# Tuning a minibinder against a NifU family protein

The target is a SUF system NifU family Fe-S cluster assembly protein from unclassified Elusimicrobiota.

Target sequence: MEGDAELQDLYREVLLDYFRSTTRKGKLDPADVRAHGINPVCGDEIEITVQRDGGKVAKLRYAGHGCVISQASAAMMGEALEGKSEADVRALVKAFKTMMLENAPVSSLPPELEALSALEGVRKFPLRVKCATLAWNTIAQGLDAAAAVKGA

Starting minibinder: DEIEREVEEIMFDAQMLSDESEEAERIFARMRRLFREFRESRENREEILEEIRREFEELKAIYENQ

In silico complex, binder last:
Amino acid sequence: MEGDAELQDLYREVLLDYFRSTTRKGKLDPADVRAHGINPVCGDEIEITVQRDGGKVAKLRYAGHGCVISQASAAMMGEALEGKSEADVRALVKAFKTMMLENAPVSSLPPELEALSALEGVRKFPLRVKCATLAWNTIAQGLDAAAAVKGA
Amino acid sequence: DEIEREVEEIMFDAQMLSDESEEAERIFARMRRLFREFRESRENREEILEEIRREFEELKAIYENQ
């Protein structure tokens, strides 16, 4: 009981720290991928820009206006996905969304997503799950759109 | 910046409470508008913080009164 409260206080501090981070905040110009997402429930907006190199997400930036949870999730996403191949990115997006939307155990997260365990408590709040997943849905949509153009 | 940090902490704590009722969500919506104003302008920051504090107390009172 007391240990759970201390863990949640730790997670709160982790999320606030990521929210405050500016490491990957911004926009890339030029960008190989540019995707825009909006959460229609709360009006949070995010733009994700990516520069690709050798089949990898070489650089990733995020910008926008949003709640603490959506911005913290975007910061953690940028840290986890930058430098990964597109196949790895898609697997990581799926792993995170499975944890958030299907209540998969936090222990099922791959090591690259360890920090995202701080979002465990958000899962019980359906409206906040949309905040937590906004960036991840946006990057997936952007990569899908870019793949469709090349595949045509 | 202590004012900015306090606003951010209140908004986080309020966000976690607001998903429990329509009344709470309405209060949080007002807080989100104040937070947007706070971030878009450096004017009236202390006044906006005080408004956010008042809304947060109202939000918390929902769960104290049951």
């Amino acid at each position: 009981m007391e240990g759970d409260a201390e863990l949640q206080d730790l997670y709160r501090e982790v999320l606030l720290d990521y929210f405050r981070s500016t490491t990957r905040k911004g926009k890339l110009d030029p960008a190989d991928v540019r995707a825009h997402g909006i959460n229609p429930v709360c009006g949070d907006e995010i733009e994700i820009t990516v520069q690709r190199d050798g089949g990898k997400v070489a650089k990733l930036r995020y910008a926008g206006h949003g709640c603490v949870i959506s911005q913290a999730s975007a910061a953690m996403m940028g840290e986890a996905l930058e430098g990964k191949s597109e196949a790895d990115v898609r697997a990581l997006v799926k792993a995170f969304k499975t944890m958030m939307l299907e209540n998969a155990p936090v222990s099922s997260l791959p090591p690259e997503l360890e920090a995202l365990s701080a979002l465990e408590g958000v899962r019980k709040f359906p409206l906040r799950v949309k905040c937590a997943t906004l960036a991840w849905n946006t990057i997936a949509q952007g990569l899908d759109a870019a793949a469709a153009v090349k595949g045509a | 910046d202590e004012i900015e940090r306090e606003v951010e902490e209140i908004m986080f704590d309020a966000q976690m409470l607001s998903d429990e009722s329509e009344e709470a969500e309405r209060i949080f919506a007002r807080m989100r508008r104040l937070f947007r104003e706070f971030r878009e302008s450096r004017e009236n920051r202390e006044e906006i913080l005080e408004e956010i504090r008042r809304e947060f107390e109202e939000l918390k009172a929902i769960y104290e009164n049951q």

All structures and binding effects here are computed, not measured, and may be mistaken.

## The two helices and the target's hydrophobic surface

The first variant changes binder Glu8 to Gly and Gln15 to Ser, both in helix 1. Glu8 lies against target Phe19 and forms a salt bridge with Arg20, while Gln15 rests on target Cys67, Ile69 and Arg128. The variant is predicted to bind more tightly and becomes the parent, the design that new mutations are made on and compared with. Gly8 only grazes the target, and Ser15 makes a backbone hydrogen bond with target Arg128. Smaller residues may let the helix settle better, though either mutation could be responsible.

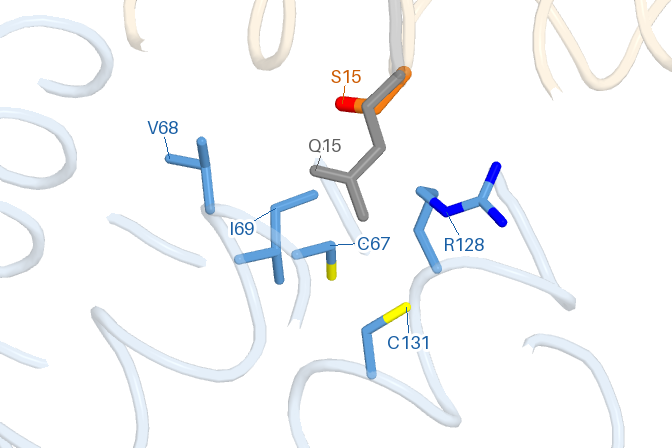
Gln15 to Ser, with the old side chain gray, the new one orange, and target residues including Cys67, Ile69 and Arg128 blue. Throughout, dashed lines are the polar contacts of just the one model drawn; a bond that most other predictions lack is treated as absent in the text.

Next come Met16 to Ala in helix 1, and Phe35 to Leu and Glu40 to Pro in helix 2. Met16 touches target Val122 and Phe125, Phe35 meets target Phe19, and Glu40 brushes target His65. Predicted binding is far weaker, and the parent stays. With no reliable bound structure, there are no new contacts to read. Alanine may give up useful hydrophobic contact and proline may disturb the helix, but the effects cannot be separated.

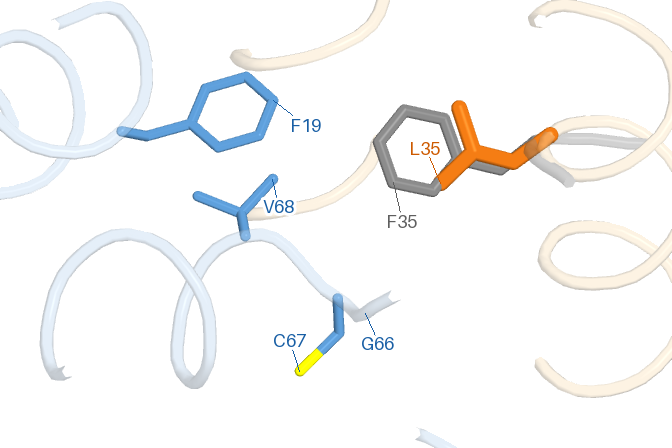
Phe35 to Leu, overlaid on the parent's pose near target Phe19, Cys67 and Val68.

Another variant combines Phe12 to Ile, Phe35 to Ile and Glu40 to Asn. Phe12, in helix 1, sits among target Arg12, Leu15, Leu16, Val68 and Ile69; the other two face target Phe19 and His65. This combination is expected to bind far more weakly and is dropped. Its placement on the target is uncertain. Isoleucine branches next to the backbone, which might fit these helical positions poorly.

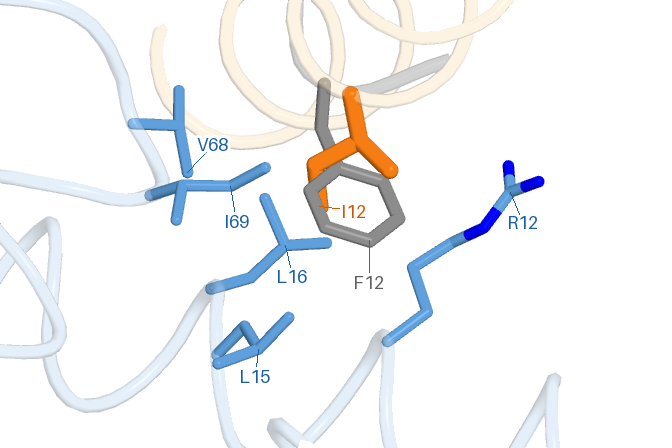
Phe12 to Ile among target Arg12, Leu15, Leu16, Val68 and Ile69.

Phe12 to Trp, Met16 to Val and Phe35 to Tyr together alter the binder's contacts around target Leu15, Phe125 and Phe19, respectively. Modelled binding is much weaker, with no convincing docked arrangement, so the parent is retained. The larger rings may crowd the interface, or valine may fail to reach as far as methionine.

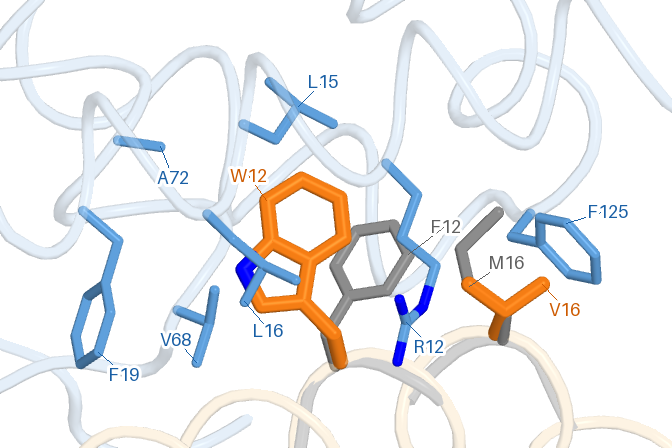
Phe12 to Trp and Met16 to Val, overlaid on the parent's pose near target Leu15, Leu16, Val68 and Phe125.

## The connecting loop and the edges of the interface

Asp19 to Met changes the loop between the binder's first two helices, where Asp19 touches target Phe125 and Leu127 and pairs with Arg128. This variant is predicted to bind more weakly and is set aside. Met19 finds no lasting contact, and binder Ser18 loses its hydrogen bond to target Arg128. Despite the hydrophobic neighbors, an acidic side chain seems better suited here, probably because of that arginine.

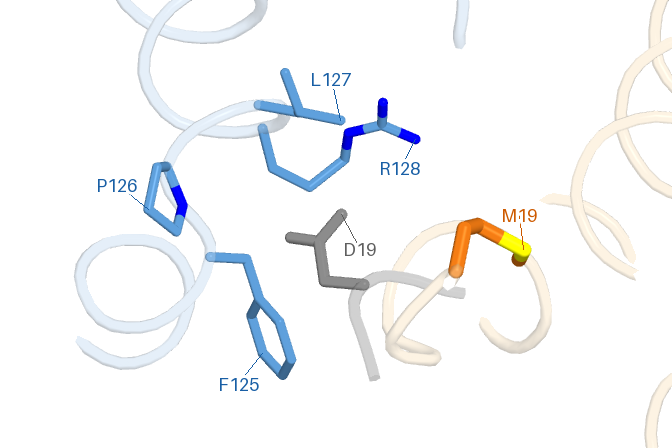
Asp19 to Met beside target Phe125, Pro126, Leu127 and Arg128.

In helix 2, Arg39 to Gln replaces a residue that leans on target Phe19 and lies close to target Lys25. The prediction is tighter binding, and this variant becomes the parent. Gln39 lightly touches target Phe19 and Gln71, while binder Phe35 gains contact with target Val68. A neutral amide likely relieves the repulsion between two positive charges while keeping the position polar.

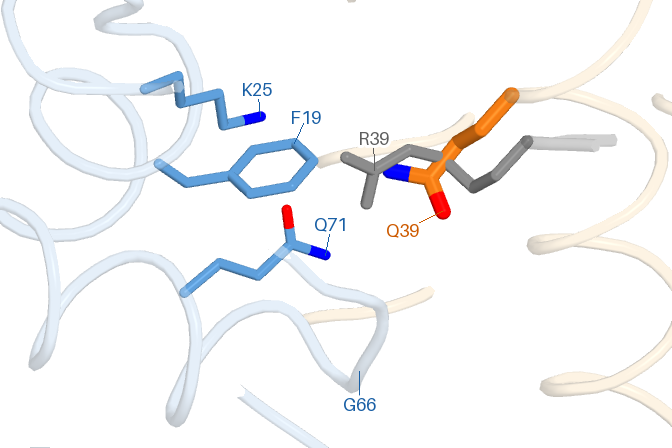
Arg39 to Gln near target Phe19, Lys25 and Gln71.

Gly8 to Ser is paired with Met16 to Phe. Gly8 skims target Leu16, Phe19 and Val68, and Met16 lies on target Val122 and Phe125. Predicted binding is about the same, so neither is adopted. Ser8 touches target Phe19 and hydrogen-bonds to Arg20, and Phe16 adds target Ile69 and Arg128 to the old contacts. However, binder Glu25 and Phe28 both lose their hold on target Arg128, so gains and losses may cancel.

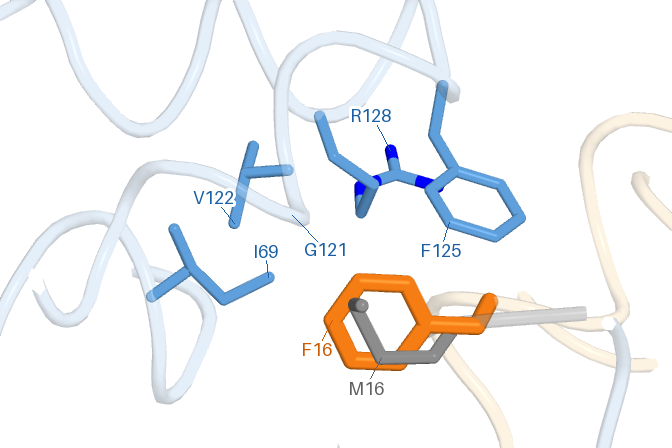
Met16 to Phe among target Ile69, Val122, Phe125 and Arg128.

The next variant carries Gly8 to Ile, Ser18 to Thr and Phe35 to Val. Gly8 is just within reach of target Leu16, Phe19 and Val68, Ser18 in helix 1 has no regular partner, and Phe35 presses on target Phe19 and Val68. Binding is predicted to be far weaker, and the variant is discarded. No dependable pose emerges. All three new residues branch next to the backbone, and isoleucine may also need room that glycine did not.

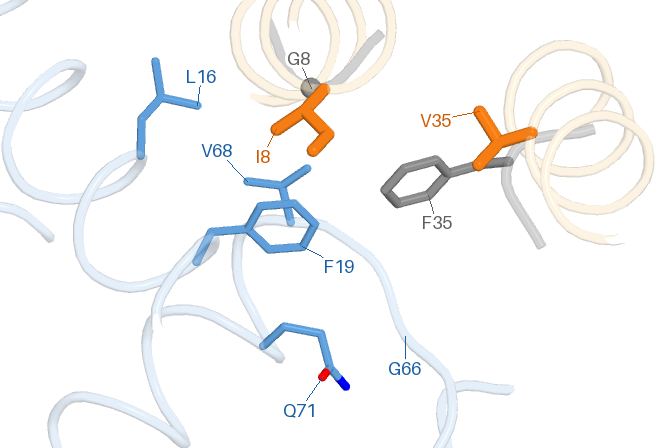
Gly8 to Ile and Phe35 to Val near target Leu16, Phe19 and Val68.

Glu20 to Asp and Glu25 to Asp shorten two acidic side chains. Glu20, in the loop, brushes target Phe125; Glu25, in helix 2, touches target Leu127 and forms a salt bridge with Arg128. Expected binding hardly changes, and the parent stands. Neither aspartate keeps a steady contact, and binder Phe28 leaves target Arg128, while binder Phe35 picks up target Cys67. The Glu25 salt bridge appears dispensable in this setting.

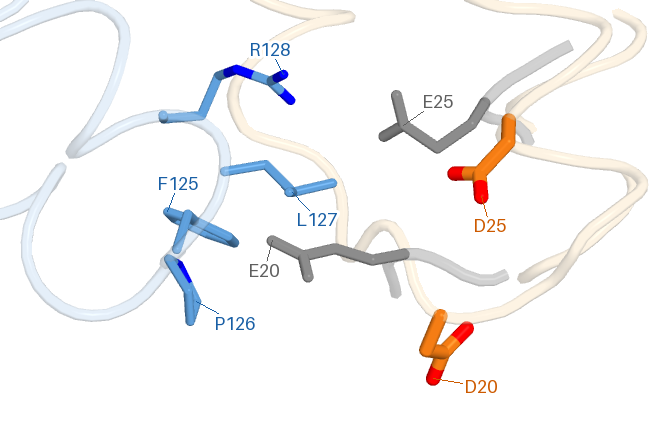
Glu25 to Asp and Glu20 to Asp beside target Phe125, Leu127 and Arg128.

Arg5 to Asp reverses a charge early in helix 1, where Arg5 makes glancing contact with target Arg20. The variant is predicted to bind about as tightly as the parent and is not kept. Asp5 forms both a salt bridge and a backbone hydrogen bond with target Arg20. These contacts do not explain the flat result, though charge pairs near water often gain little.

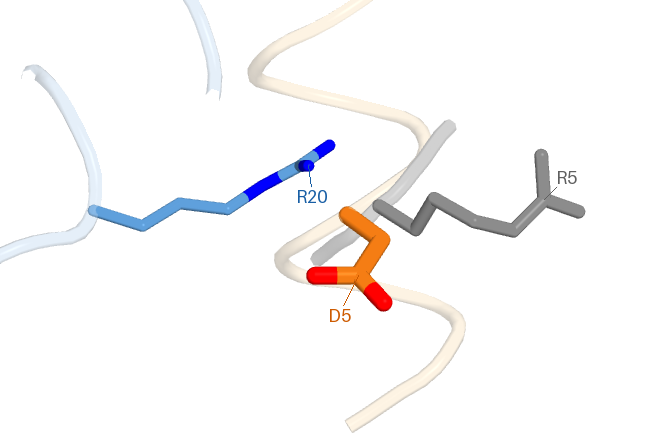
Arg5 to Asp next to target Arg20.

## The central side chains and the target's cysteine loops

Phe12 to Leu and Phe35 to Leu replace an aromatic ring on each helix. Phe12 contacts target Arg12, Leu15, Val68 and Ile69, and Phe35 contacts target Phe19 and Val68. Together they are predicted to bind more tightly, making this the new parent. Leu12 keeps those neighbors and adds target Leu16, while Leu35 lies on target Phe19 and Cys67. Elsewhere on helix 2, Phe28, Arg32 and Gln39 gain contacts with target Cys67, Cys42 and Phe19, respectively.

Leucine is compact, hydrophobic and comfortable in a helix, so the pair may let the surfaces fit more closely. Leu35 also appeared with Ala16 and Pro40, and that variant's loss now looks more likely to stem from those companions.

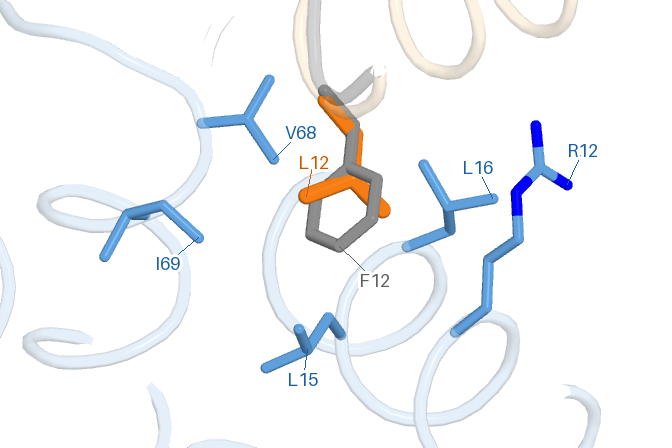
Phe12 to Leu among target Arg12, Leu15, Leu16, Val68 and Ile69.

Asp13 to Ala and Arg32 to Tyr remove two charges. Asp13, in helix 1, pairs with target Arg12. Arg32 pairs with target Asp44, hydrogen-bonds to the Cys42 backbone and touches Cys42 and Cys67, although it lies near the target's positive Arg128. Computed binding is far weaker, and the parent remains. Ala13 has no stable contact, while Tyr32 hydrogen-bonds to target Asp44 and rests on Gly66 and Cys67. Losing both salt bridges is a plausible cause, with the share of each unknown.

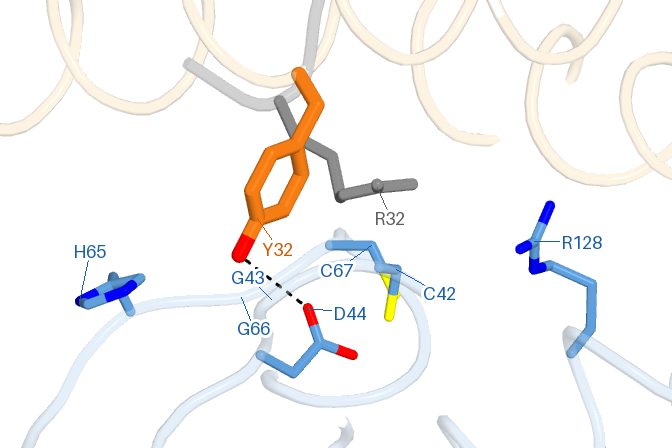
Arg32 to Tyr near target Cys42, Asp44, Gly66 and Cys67.

Back in the binder's loop, Asp19 to Glu lengthens a residue that has no consistent target contact in this parent. Predicted affinity is essentially unchanged, so aspartate stays. Glu19 reaches target Phe125, Pro126 and Leu127, hydrogen-bonds to that loop's backbone and forms a salt bridge with Arg128. Binder Ser18 also bonds to target Arg128. Keeping the acid seems tolerated, but the contacts do not reveal why it adds nothing.

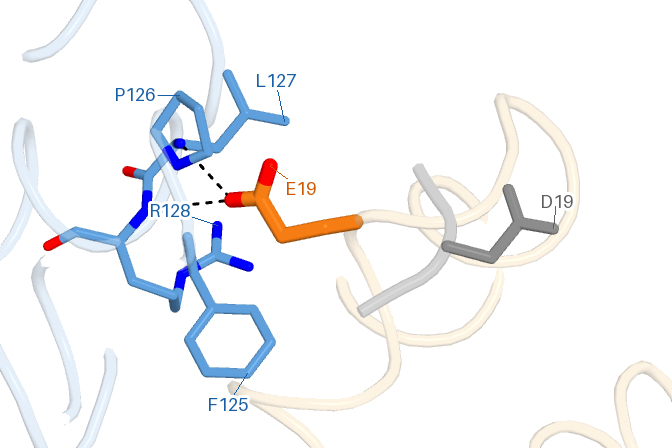
Asp19 to Glu beside target Phe125, Pro126, Leu127 and Arg128, with the parent overlaid on the variant's pose.

Met16 to Ile comes with Leu35 to Trp. Met16 covers target Val122 and Phe125, and Leu35 covers target Phe19 and Cys67. The pair is predicted to bind much more weakly and is left behind. Ile16 keeps target Phe125 but trades Val122 for Leu7, and Trp35 adds target Val68. Meanwhile, binder Glu25 loses target Leu127 and Arg128, and binder Phe28 loses target Cys67. The bulky ring, the branched isoleucine or both may shift how the binder sits.

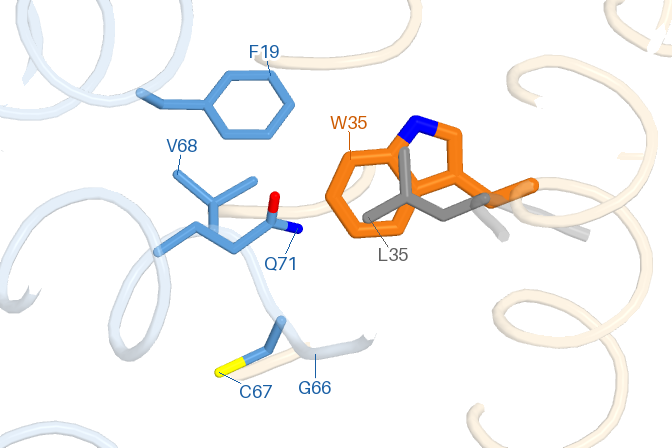
Leu35 to Trp against target Phe19, Cys67 and Val68.

## The surfaces around target Asp44 and Arg128

Glu20 to Val, Arg32 to Lys and Asn44 to Gly arrive together. Binder Glu20 grazes target Pro126 and Leu127, Arg32 engages target Cys42, Asp44 and Cys67, and binder Asn44 is a loop residue without a steady target partner. Tighter binding is predicted, and all three pass into the parent. Lys32 keeps the salt bridge and backbone hydrogen bond without the close approach to target Arg128, and binder Ser18 gains a hydrogen bond to that arginine. Reduced repulsion is a reasonable guess, but Val20 and Gly44, though lacking steady target contacts, could act through loop shape.

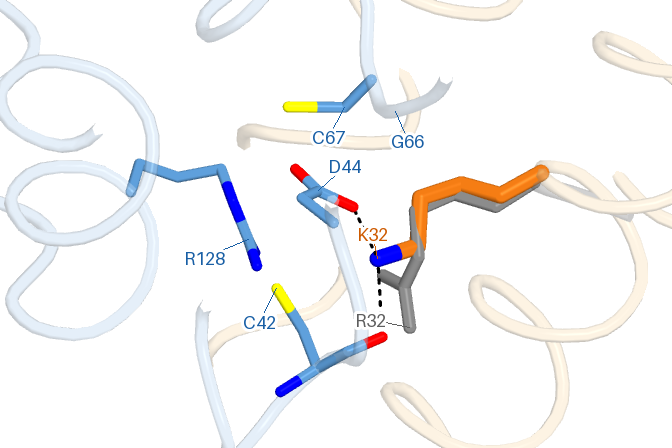
Arg32 to Lys near target Cys42, Asp44, Cys67 and Arg128.

Ser15 to Arg and Arg36 to Tyr change one position on each helix. Ser15 has its backbone hydrogen bond with target Arg128, while Arg36 lies against target His65 and hydrogen-bonds to it. This variant is expected to bind far more weakly and is not carried forward. It cannot be placed reliably on the target. A long, positive side chain beside target Arg128 could crowd and repel it, and replacing the partner of target His65 may also cost something.

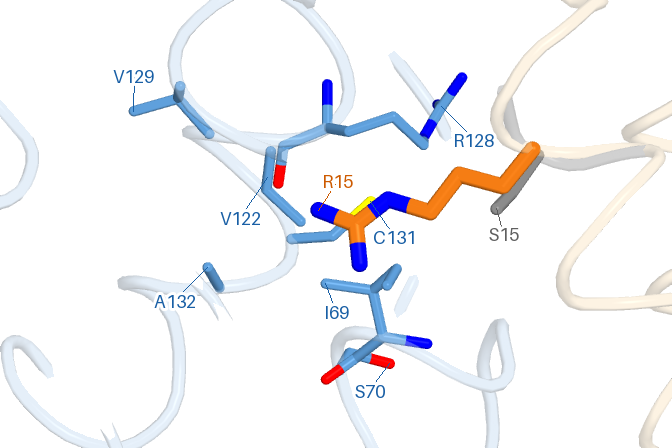
Ser15 to Arg, overlaid on the parent's pose near target Ile69, Val122, Arg128 and Cys131.

Another combination is Arg5 to Met, Leu12 to Ile and Lys32 to Ile. Arg5 now pairs with target Glu13 near Arg20, Leu12 nestles among target Leu15, Leu16, Val68 and Ile69, and Lys32 bonds to target Asp44 and Cys42. Predicted binding weakens, so the parent is kept. Met5 rests on target Arg20, Ile12 retains only target Leu16 and Val68, and Ile32 touches target Cys42, Gly66 and Cys67 without polar bonds. Lost salt bridges and a poorer fit at position 12 could both contribute.

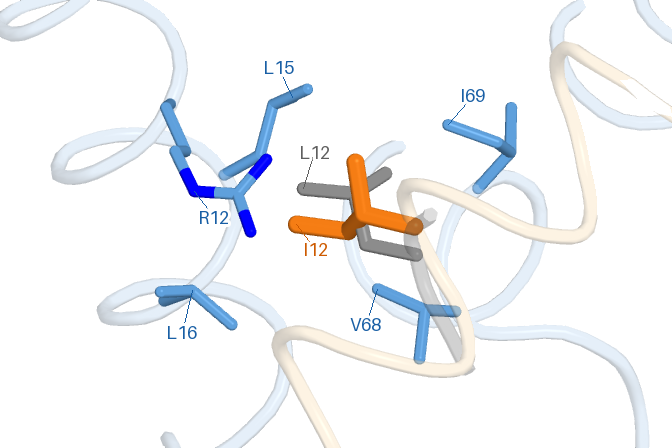
Leu12 to Ile among target Leu15, Leu16, Val68 and Ile69.

## What the target wants from a binder

The best design carries Glu8 to Gly, Phe12 to Leu, Gln15 to Ser, Glu20 to Val, Arg32 to Lys, Phe35 to Leu, Arg39 to Gln and Asn44 to Gly. It is predicted to bind far more tightly than the starting minibinder, with a confidently modelled interface.

Final sequence: DEIEREVGEIMLDASMLSDVSEEAERIFARMKRLLREFQESREGREEILEEIRREFEELKAIYENQ

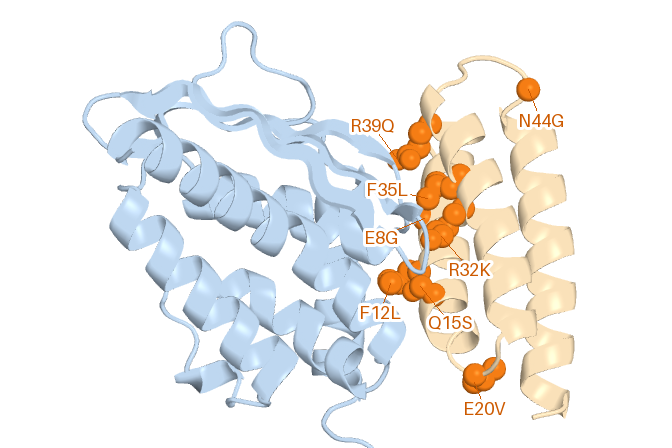
The final complex, with the target pale blue, the binder pale orange and side chains that differ from the start as orange spheres.

The predictions favor moderately sized hydrophobic side chains at the center: Leu12 among target Leu15, Leu16, Val68 and Ile69, Met16 on target Phe125, and Leu35 on target Phe19. Binder Phe28 adds contact with target Cys67 and Arg128, and binder positions 8 and 15 appear to suit small residues.

Around that center, they favor matched charges: Asp13 facing target Arg12, Lys32 facing target Asp44, an acid at binder position 19 near target Arg128, and neutral Gln39 instead of a positive charge near target Lys25. Binder Ser18 and Glu25 also engage target Arg128, and binder Arg36 meets target His65. Extra salt bridges at binder positions 5 and 19 bring no predicted gain.

The predictions argue against methionine at binder position 19. With less certainty, because the mutations come in groups, they also disfavor isoleucine or tryptophan at 12, isoleucine, valine or larger rings at 35, alanine, valine or isoleucine at 16, bulky residues at 8 and 15, and losing the positive charge at 32.